Changing a nanobody against a Pirellulaceae carboxypeptidase regulatory-like domain-containing protein

Target sequence: MGTIFSRTAALAAVIGCLGLMGCQGEPTLPTEYVEGVVTLDGSPVEGASVTFVPVDMTTGISAVGTTDANGVYKLTATQGVDDKMPAPEAGAMPGDYVVTIRKVEAADYVSREEAEAQGIKPTEYAPGQEPKPKYIVPKKYLNPSSTDLKVTVKEGKNDIPFDLKSK

Starting nanobody: EVQLVESGGGVVQPGGSLRLSCAASGSIGNPPIMAWYRQAPGKQRELVALILDGGWTNSADSVKGRFTISRVNAKDTVYLQMNSLRPEDTALYYCYMVGFRGLPVVDYWGQGTLVTVSS

Computed backbone of the complex, before any changes:
Amino acid sequence: MGTIFSRTAALAAVIGCLGLMGCQGEPTLPTEYVEGVVTLDGSPVEGASVTFVPVDMTTGISAVGTTDANGVYKLTATQGVDDKMPAPEAGAMPGDYVVTIRKVEAADYVSREEAEAQGIKPTEYAPGQEPKPKYIVPKKYLNPSSTDLKVTVKEGKNDIPFDLKSK
Amino acid sequence: EVQLVESGGGVVQPGGSLRLSCAASGSIGNPPIMAWYRQAPGKQRELVALILDGGWTNSADSVKGRFTISRVNAKDTVYLQMNSLRPEDTALYYCYMVGFRGLPVVDYWGQGTLVTVSS
């Protein structure tokens, strides 16, 4: 079946199908390149997690990246063909996304809920003295329900900056 | 190498409940995405639920209101609470996490835990 089909189809339709035989390599997602700069009040944000969440989760594929020292992120889709990851930084599928951006300096303590899930003793602090996480990027950008960042990934190269505001 | 280990699968009657757990064997570093997938015999693997590092969740329409995904921050652990189970929920359930190792994105898959809902 497979060997005869491949060879017979190639030989029987050789003139028109030779270009198509070149297209029978390992399939990849048709992602489009996406990069951009994340700034907060004009300053680049290093080490932020950038997530593109498809508006239609039933058909879309999320894409993620992290910002470098210049605030530059580049996206990789989180799922590939046949459960193989796409090439690093190959981008995202074209479509509409809600974007979350997260950078948090975590407090150095373990919450009661987290400790119980892990089977360890929670850290005790006096009331009002618990260390609090510091949101370097404001919390409003953290979740698809609160972020106002909405973008469309188009065919071809995409340069999608995010100019975040602390207020 | 980091491995994801699922637990909590089993056999349950329709209307029953199960809780799936998945933990990473090492640190992935607060994955931006954790999820559960499932694959029933003869079907393609499908997303069941996902949770972002900010706590936002989304679930497949077929399980909305019955399944709840949750995660423990900083410990690379994800759970799936499954209530009101139906025979069509019978599948191998896979844990999934996305992490960063420097610049490249890395995904992690568990080996799966079997859930059987027998009428």

The site spans target strand residues, including S49, V64 to D68 and R102, and loop residues, including M57, T76, T78, D83, M85, P88, N143 and P144. Numbering is sequential along each chain, not by an antibody scheme. All structures and binding effects here are computed, and none is measured. Each candidate changes the baseline, the best design so far.

1. Does N58L+P104R undermine what the baseline already does well? Result: No, it is predicted to build on it, and becomes the baseline. In CDR2, leucine settles against target M57, which asparagine only grazes, plausibly a better nonpolar match. In CDR3, arginine makes less contact with target P88 than proline does. This candidate cannot apportion credit between the changes.

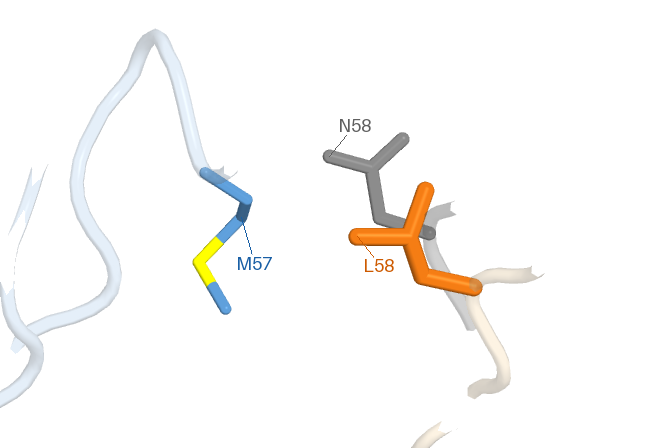
N58L beside target M57, with the old side chain gray, the new one orange and target residues blue. Here and below, any dashes link polar atoms that lie close in one sampled model; the discussion ignores those that don't recur across predictions.

2. Does V105L bring about stronger binding? Result: No, predicted binding weakens sharply. The CDR3 valine nestles against target V64, T76 and M85, whereas the leucine candidate has no reliable modelled placement. Leucine is also nonpolar, so size or shape may be the difficulty.

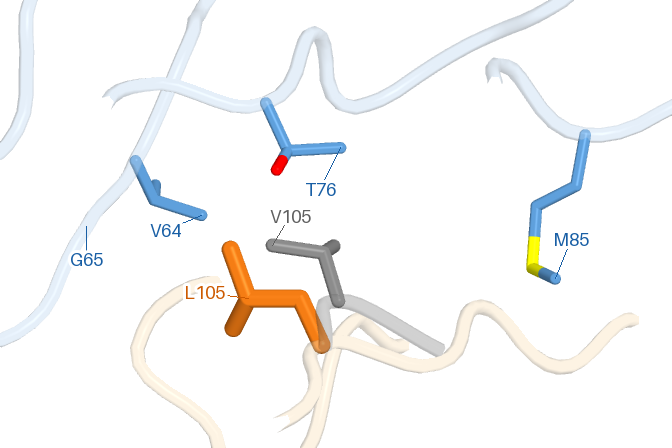
V105L with target V64, G65, T76 and M85.

3. Would L58I+V105A disrupt binding? Result: Yes, severely, in the prediction. The complex is too uncertain to read new contacts. Alanine could underfill the space beside target V64, T76 and M85, but isoleucine could also fit target M57 poorly.

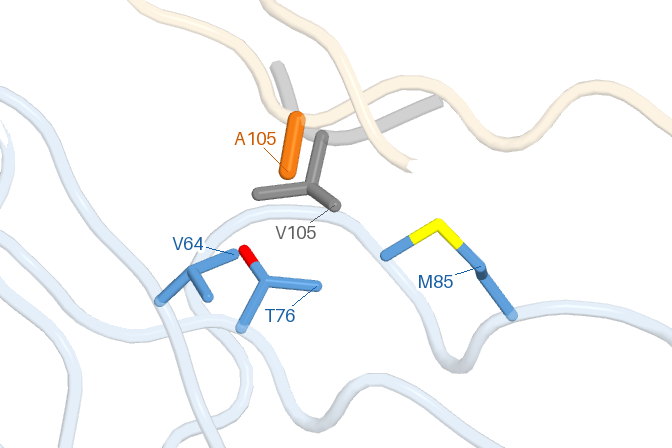
V105A with target V64, T76 and M85.

4. Is V105I an upgrade or a downgrade? Result: A large predicted downgrade, again without a dependable binding arrangement. Isoleucine keeps valine's branching and adds just one carbon, which suggests that target V64, T76 and M85 leave little spare room.

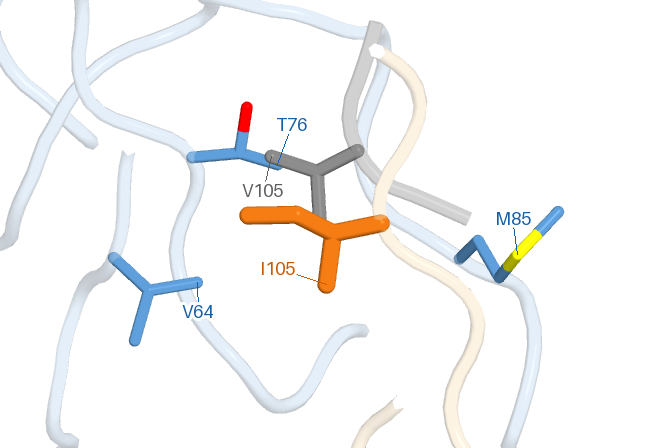
V105I with target V64, T76 and M85.

5. Does M34T hurt binding? Result: No, it helps greatly in the prediction and is carried forward. Neither side chain at this CDR1 position touches the target steadily, though binder N30 now meets target R102. Position 34 usually faces a nanobody's core, so threonine may act indirectly by resettling the loop.

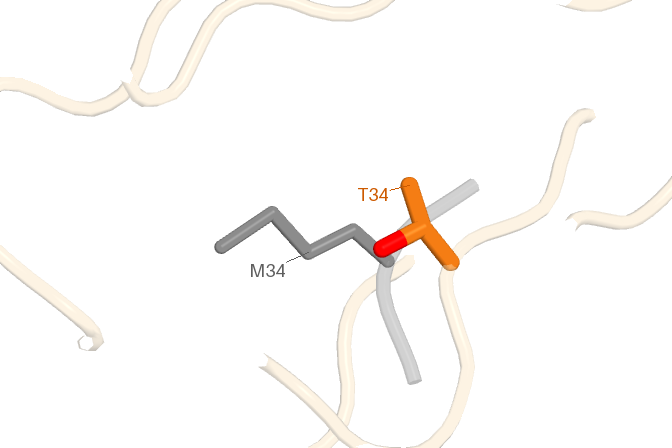
M34T, with no target residue close enough to be drawn.

6. Does G54V+L103F gain or lose affinity? Result: It loses much of its predicted affinity. In the baseline, the backbone of CDR2 G54 hydrogen-bonds to target N143, and CDR3 L103 lies against target T66 and D68. The candidate cannot be placed with confidence. Both changes add bulk, and either could be responsible.

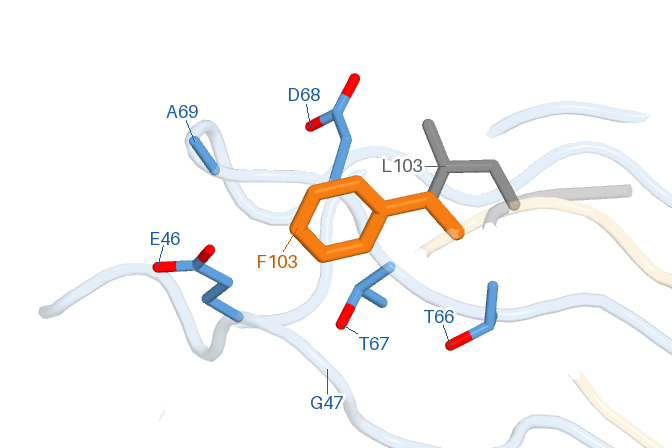
L103F with target residues including T66, T67 and D68.

7. Does F100V undermine the baseline's strengths? Result: Yes, it is predicted to undermine them badly. The CDR3 phenylalanine covers target V64, G65 and T66, while valine only brushes V64. The binder shifts, and its N30 and I33 lose their contacts. A broad ring probably suits this strand because target G65, lacking a side chain, leaves a flat surface.

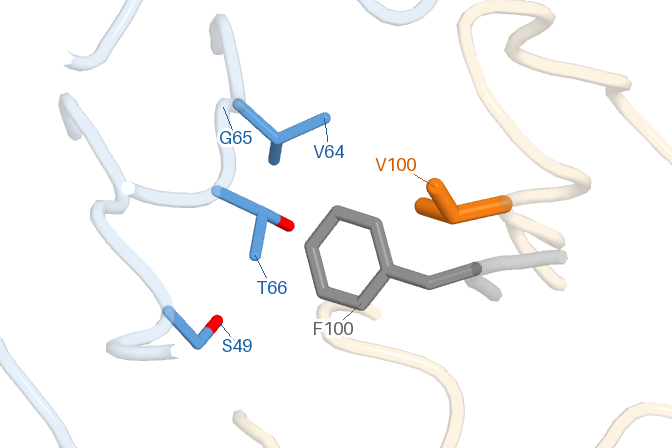
F100V with target S49, V64, G65 and T66.

8. Does D107G bring about stronger binding? Result: Yes, stronger binding is predicted, and this becomes the baseline. CDR3 largely gives up a contact with target M85, but binder W109 gains a hydrogen bond to the backbone of target D83. Removing a negative charge near a methionine and an aspartate may help. Binder N30 leaves target R102, so that contact appears dispensable.

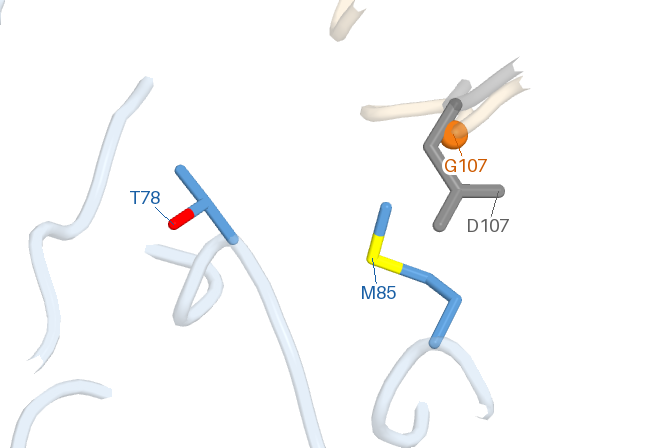
D107G with target T78 and M85.

9. Would L50I disrupt binding? Result: No, predicted binding looks undisturbed, and the baseline stays. Either CDR2 side chain offers target M57 a nonpolar partner. The binder shifts, gaining a backbone hydrogen bond between its N30 and target R102 while loosening contact with target V64 and D83. These effects may offset each other.

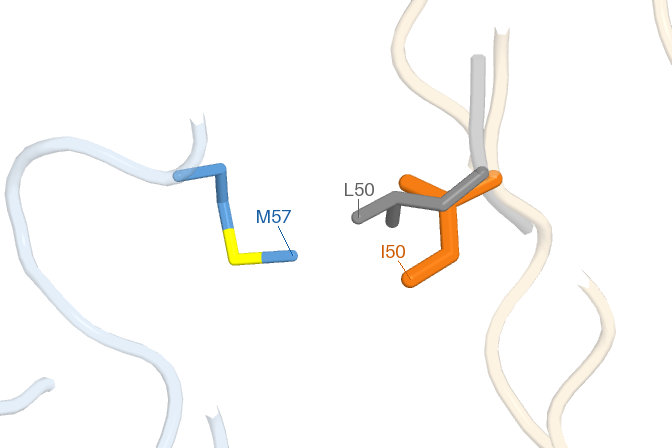
L50I with target M57.

10. Is D53N+L103T an upgrade or a downgrade? Result: Neither; it is a predicted sideways move and is not kept. In CDR2, asparagine preserves the hydrogen bond to target S49 and the contact with target R102, adding a backbone hydrogen bond there. The negative charge therefore seems optional. Threonine at 103 still touches target T66 but not D68.

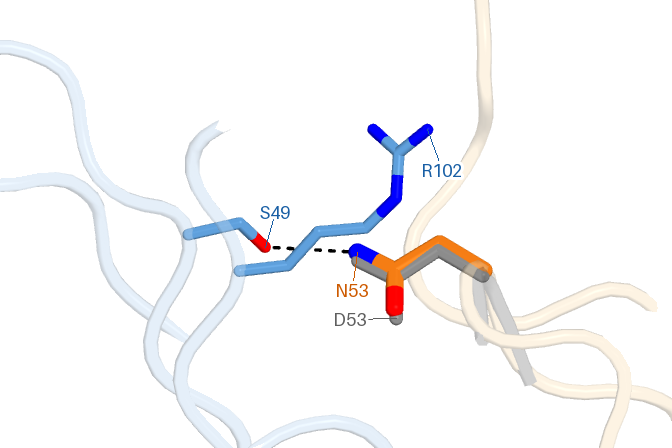
D53N with target S49 and R102.

11. Does W56Q hurt binding? Result: Yes, it hurts predicted binding. The CDR2 tryptophan rests against target N143 and P144, with a backbone hydrogen bond to N143. Glutamine touches both, plus target L142, but that bond disappears, the binder shifts and contacts with target D83 loosen. A rigid ring may hold this loop better than a flexible polar chain.

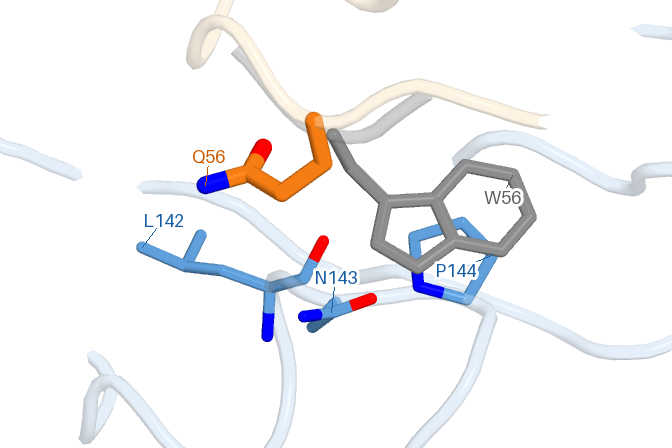
W56Q with target L142, N143 and P144, the old binder laid onto the new pose.

12. Does W56V+F100T gain or lose affinity? Result: It suffers a large loss of predicted affinity. Valine stays against target N143 and P144 without the backbone hydrogen bond, and threonine only skims target T66. New contacts from binder L47 and L52 do not compensate. Losing either aromatic ring could contribute, as candidates 7 and 11 suggest.

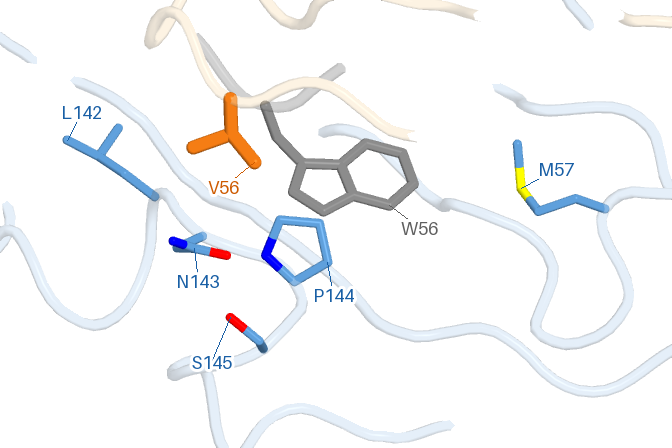
W56V with target residues including L142, N143 and P144.

13. Does P32W undermine what the baseline does well? Result: Yes, heavily, by prediction. The CDR1 proline touches target V64, while tryptophan also reaches target G65 and hydrogen-bonds to target S49. However, binder D53 loses its hold on target S49 and R102. The large ring seems to displace a neighbor, and proline's rigidity may be missed too.

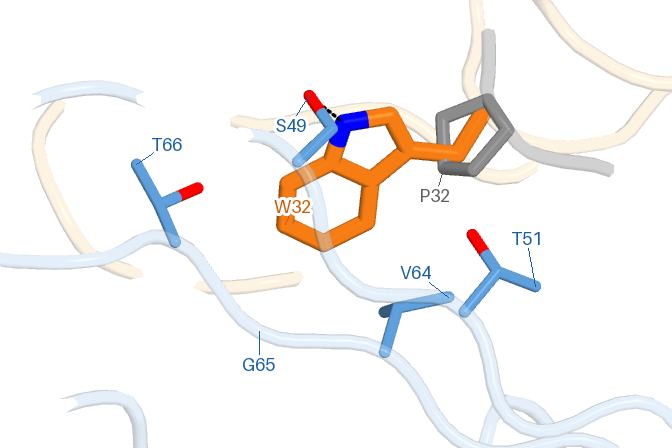
P32W with target residues including S49, V64 and G65.

14. Does L50K+G54V bring about stronger binding? Result: No, predicted binding is far weaker. Lysine trades the nonpolar contact with target M57 for a hydrogen bond to target S62. Valine presses against target L142 and N143, and binder positions 54 and 56 both lose their backbone hydrogen bonds to N143. The binder shifts, and a new salt bridge from its D53 to target R102 does not rescue it. G54V also appears in candidate 6, making it suspect, but it is never tested alone.

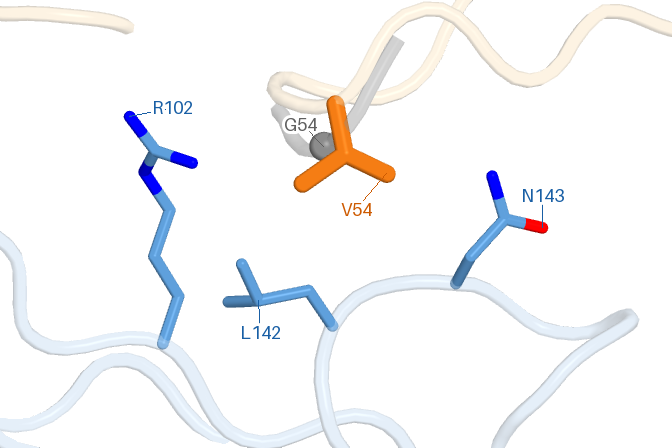
G54V with target R102, L142 and N143.

15. Would R104M disrupt binding? Result: No, binding is expected to be about the same, and the baseline stays. Arginine and methionine both lie against target P88 in this background, suggesting that a long side chain serves with or without charge.

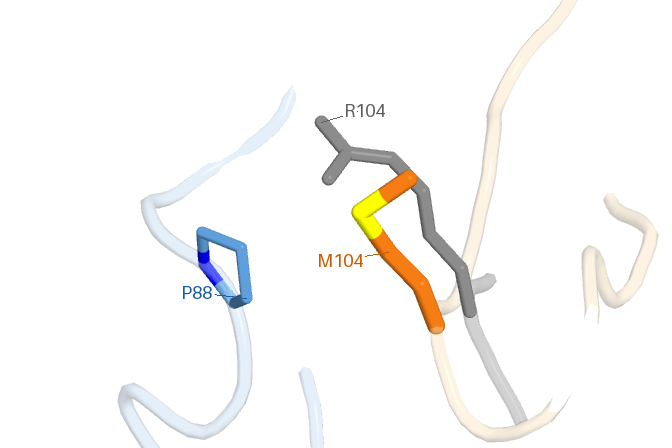
R104M with target P88.

16. Is R104P an upgrade or a downgrade? Result: A predicted downgrade. The restored proline still meets target P88, but binder L103 loses target T66 and D68, and binder R45 no longer nestles against target D83. Proline may constrain CDR3 unfavorably, which suggests that its removal contributes to candidate 1's gain.

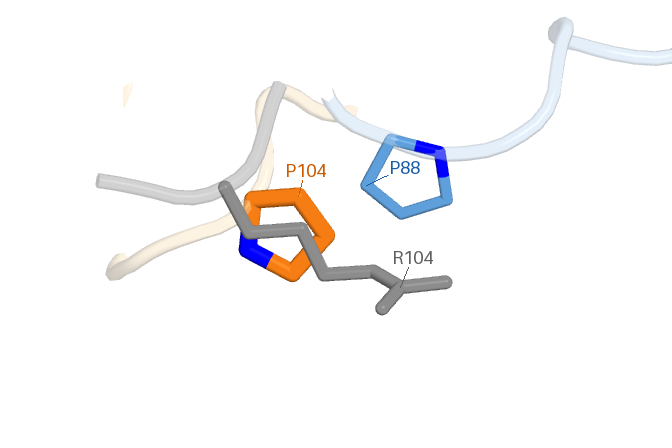
R104P with target P88.

17. Does L103T hurt binding? Result: No, predicted binding is essentially unchanged, and the baseline stays. Threonine keeps target T66 and lets go of D68, while contacts with target D83 loosen. As in candidate 10, leucine's extra reach appears unnecessary.

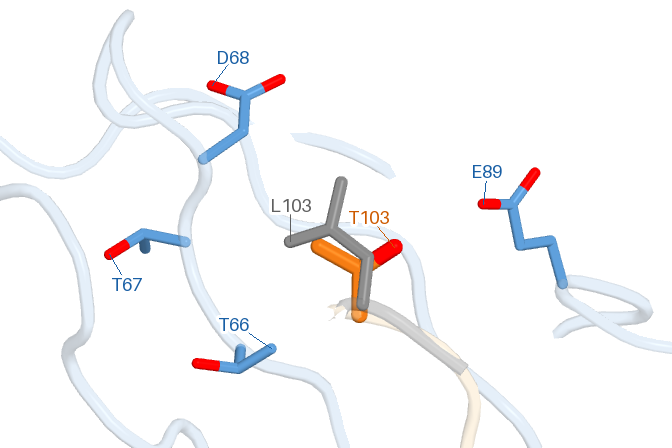
L103T with target T66, T67, D68 and E89.

The best design is candidate 8, carrying M34T+N58L+P104R+D107G. It has a confidently modelled interface and is predicted to bind far better than the start.

Final sequence: EVQLVESGGGVVQPGGSLRLSCAASGSIGNPPITAWYRQAPGKQRELVALILDGGWTLSADSVKGRFTISRVNAKDTVYLQMNSLRPEDTALYYCYMVGFRGLRVVGYWGQGTLVTVSS

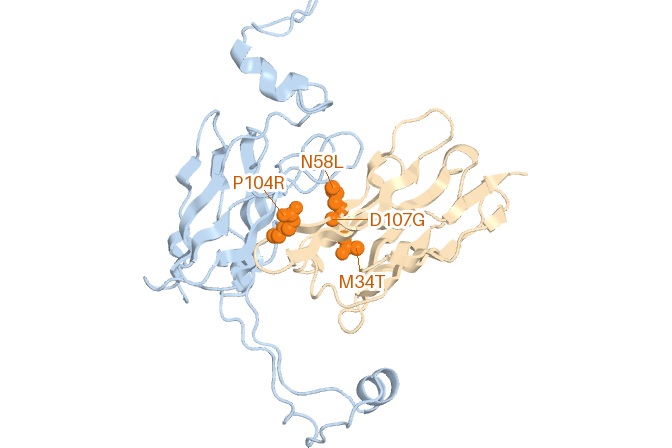
The final complex, with the target pale blue, the binder pale orange and side chains that differ from the start as orange spheres.

What does this target want from a binder? The predictions favor an aromatic ring at binder position 100 over target V64 to T66, and valine at 105 against target V64, T76 and M85. In CDR2, they favor tryptophan at 56 and probably glycine at 54 beside target N143, a hydrogen-bonding side chain at 53 for target S49, and nonpolar residues at 50 and 58 for target M57. Binder Y37, R45, Y96 and W109 supply polar contacts to target T78, Q79 and D83, though none is varied here.

The predictions also favor threonine at binder position 34 and glycine at 107, despite little direct contact. Position 103 accepts leucine or threonine, and 104 accepts arginine or methionine. They argue against resizing V105, removing the rings at 56 and 100, placing tryptophan at 32, or returning proline to 104.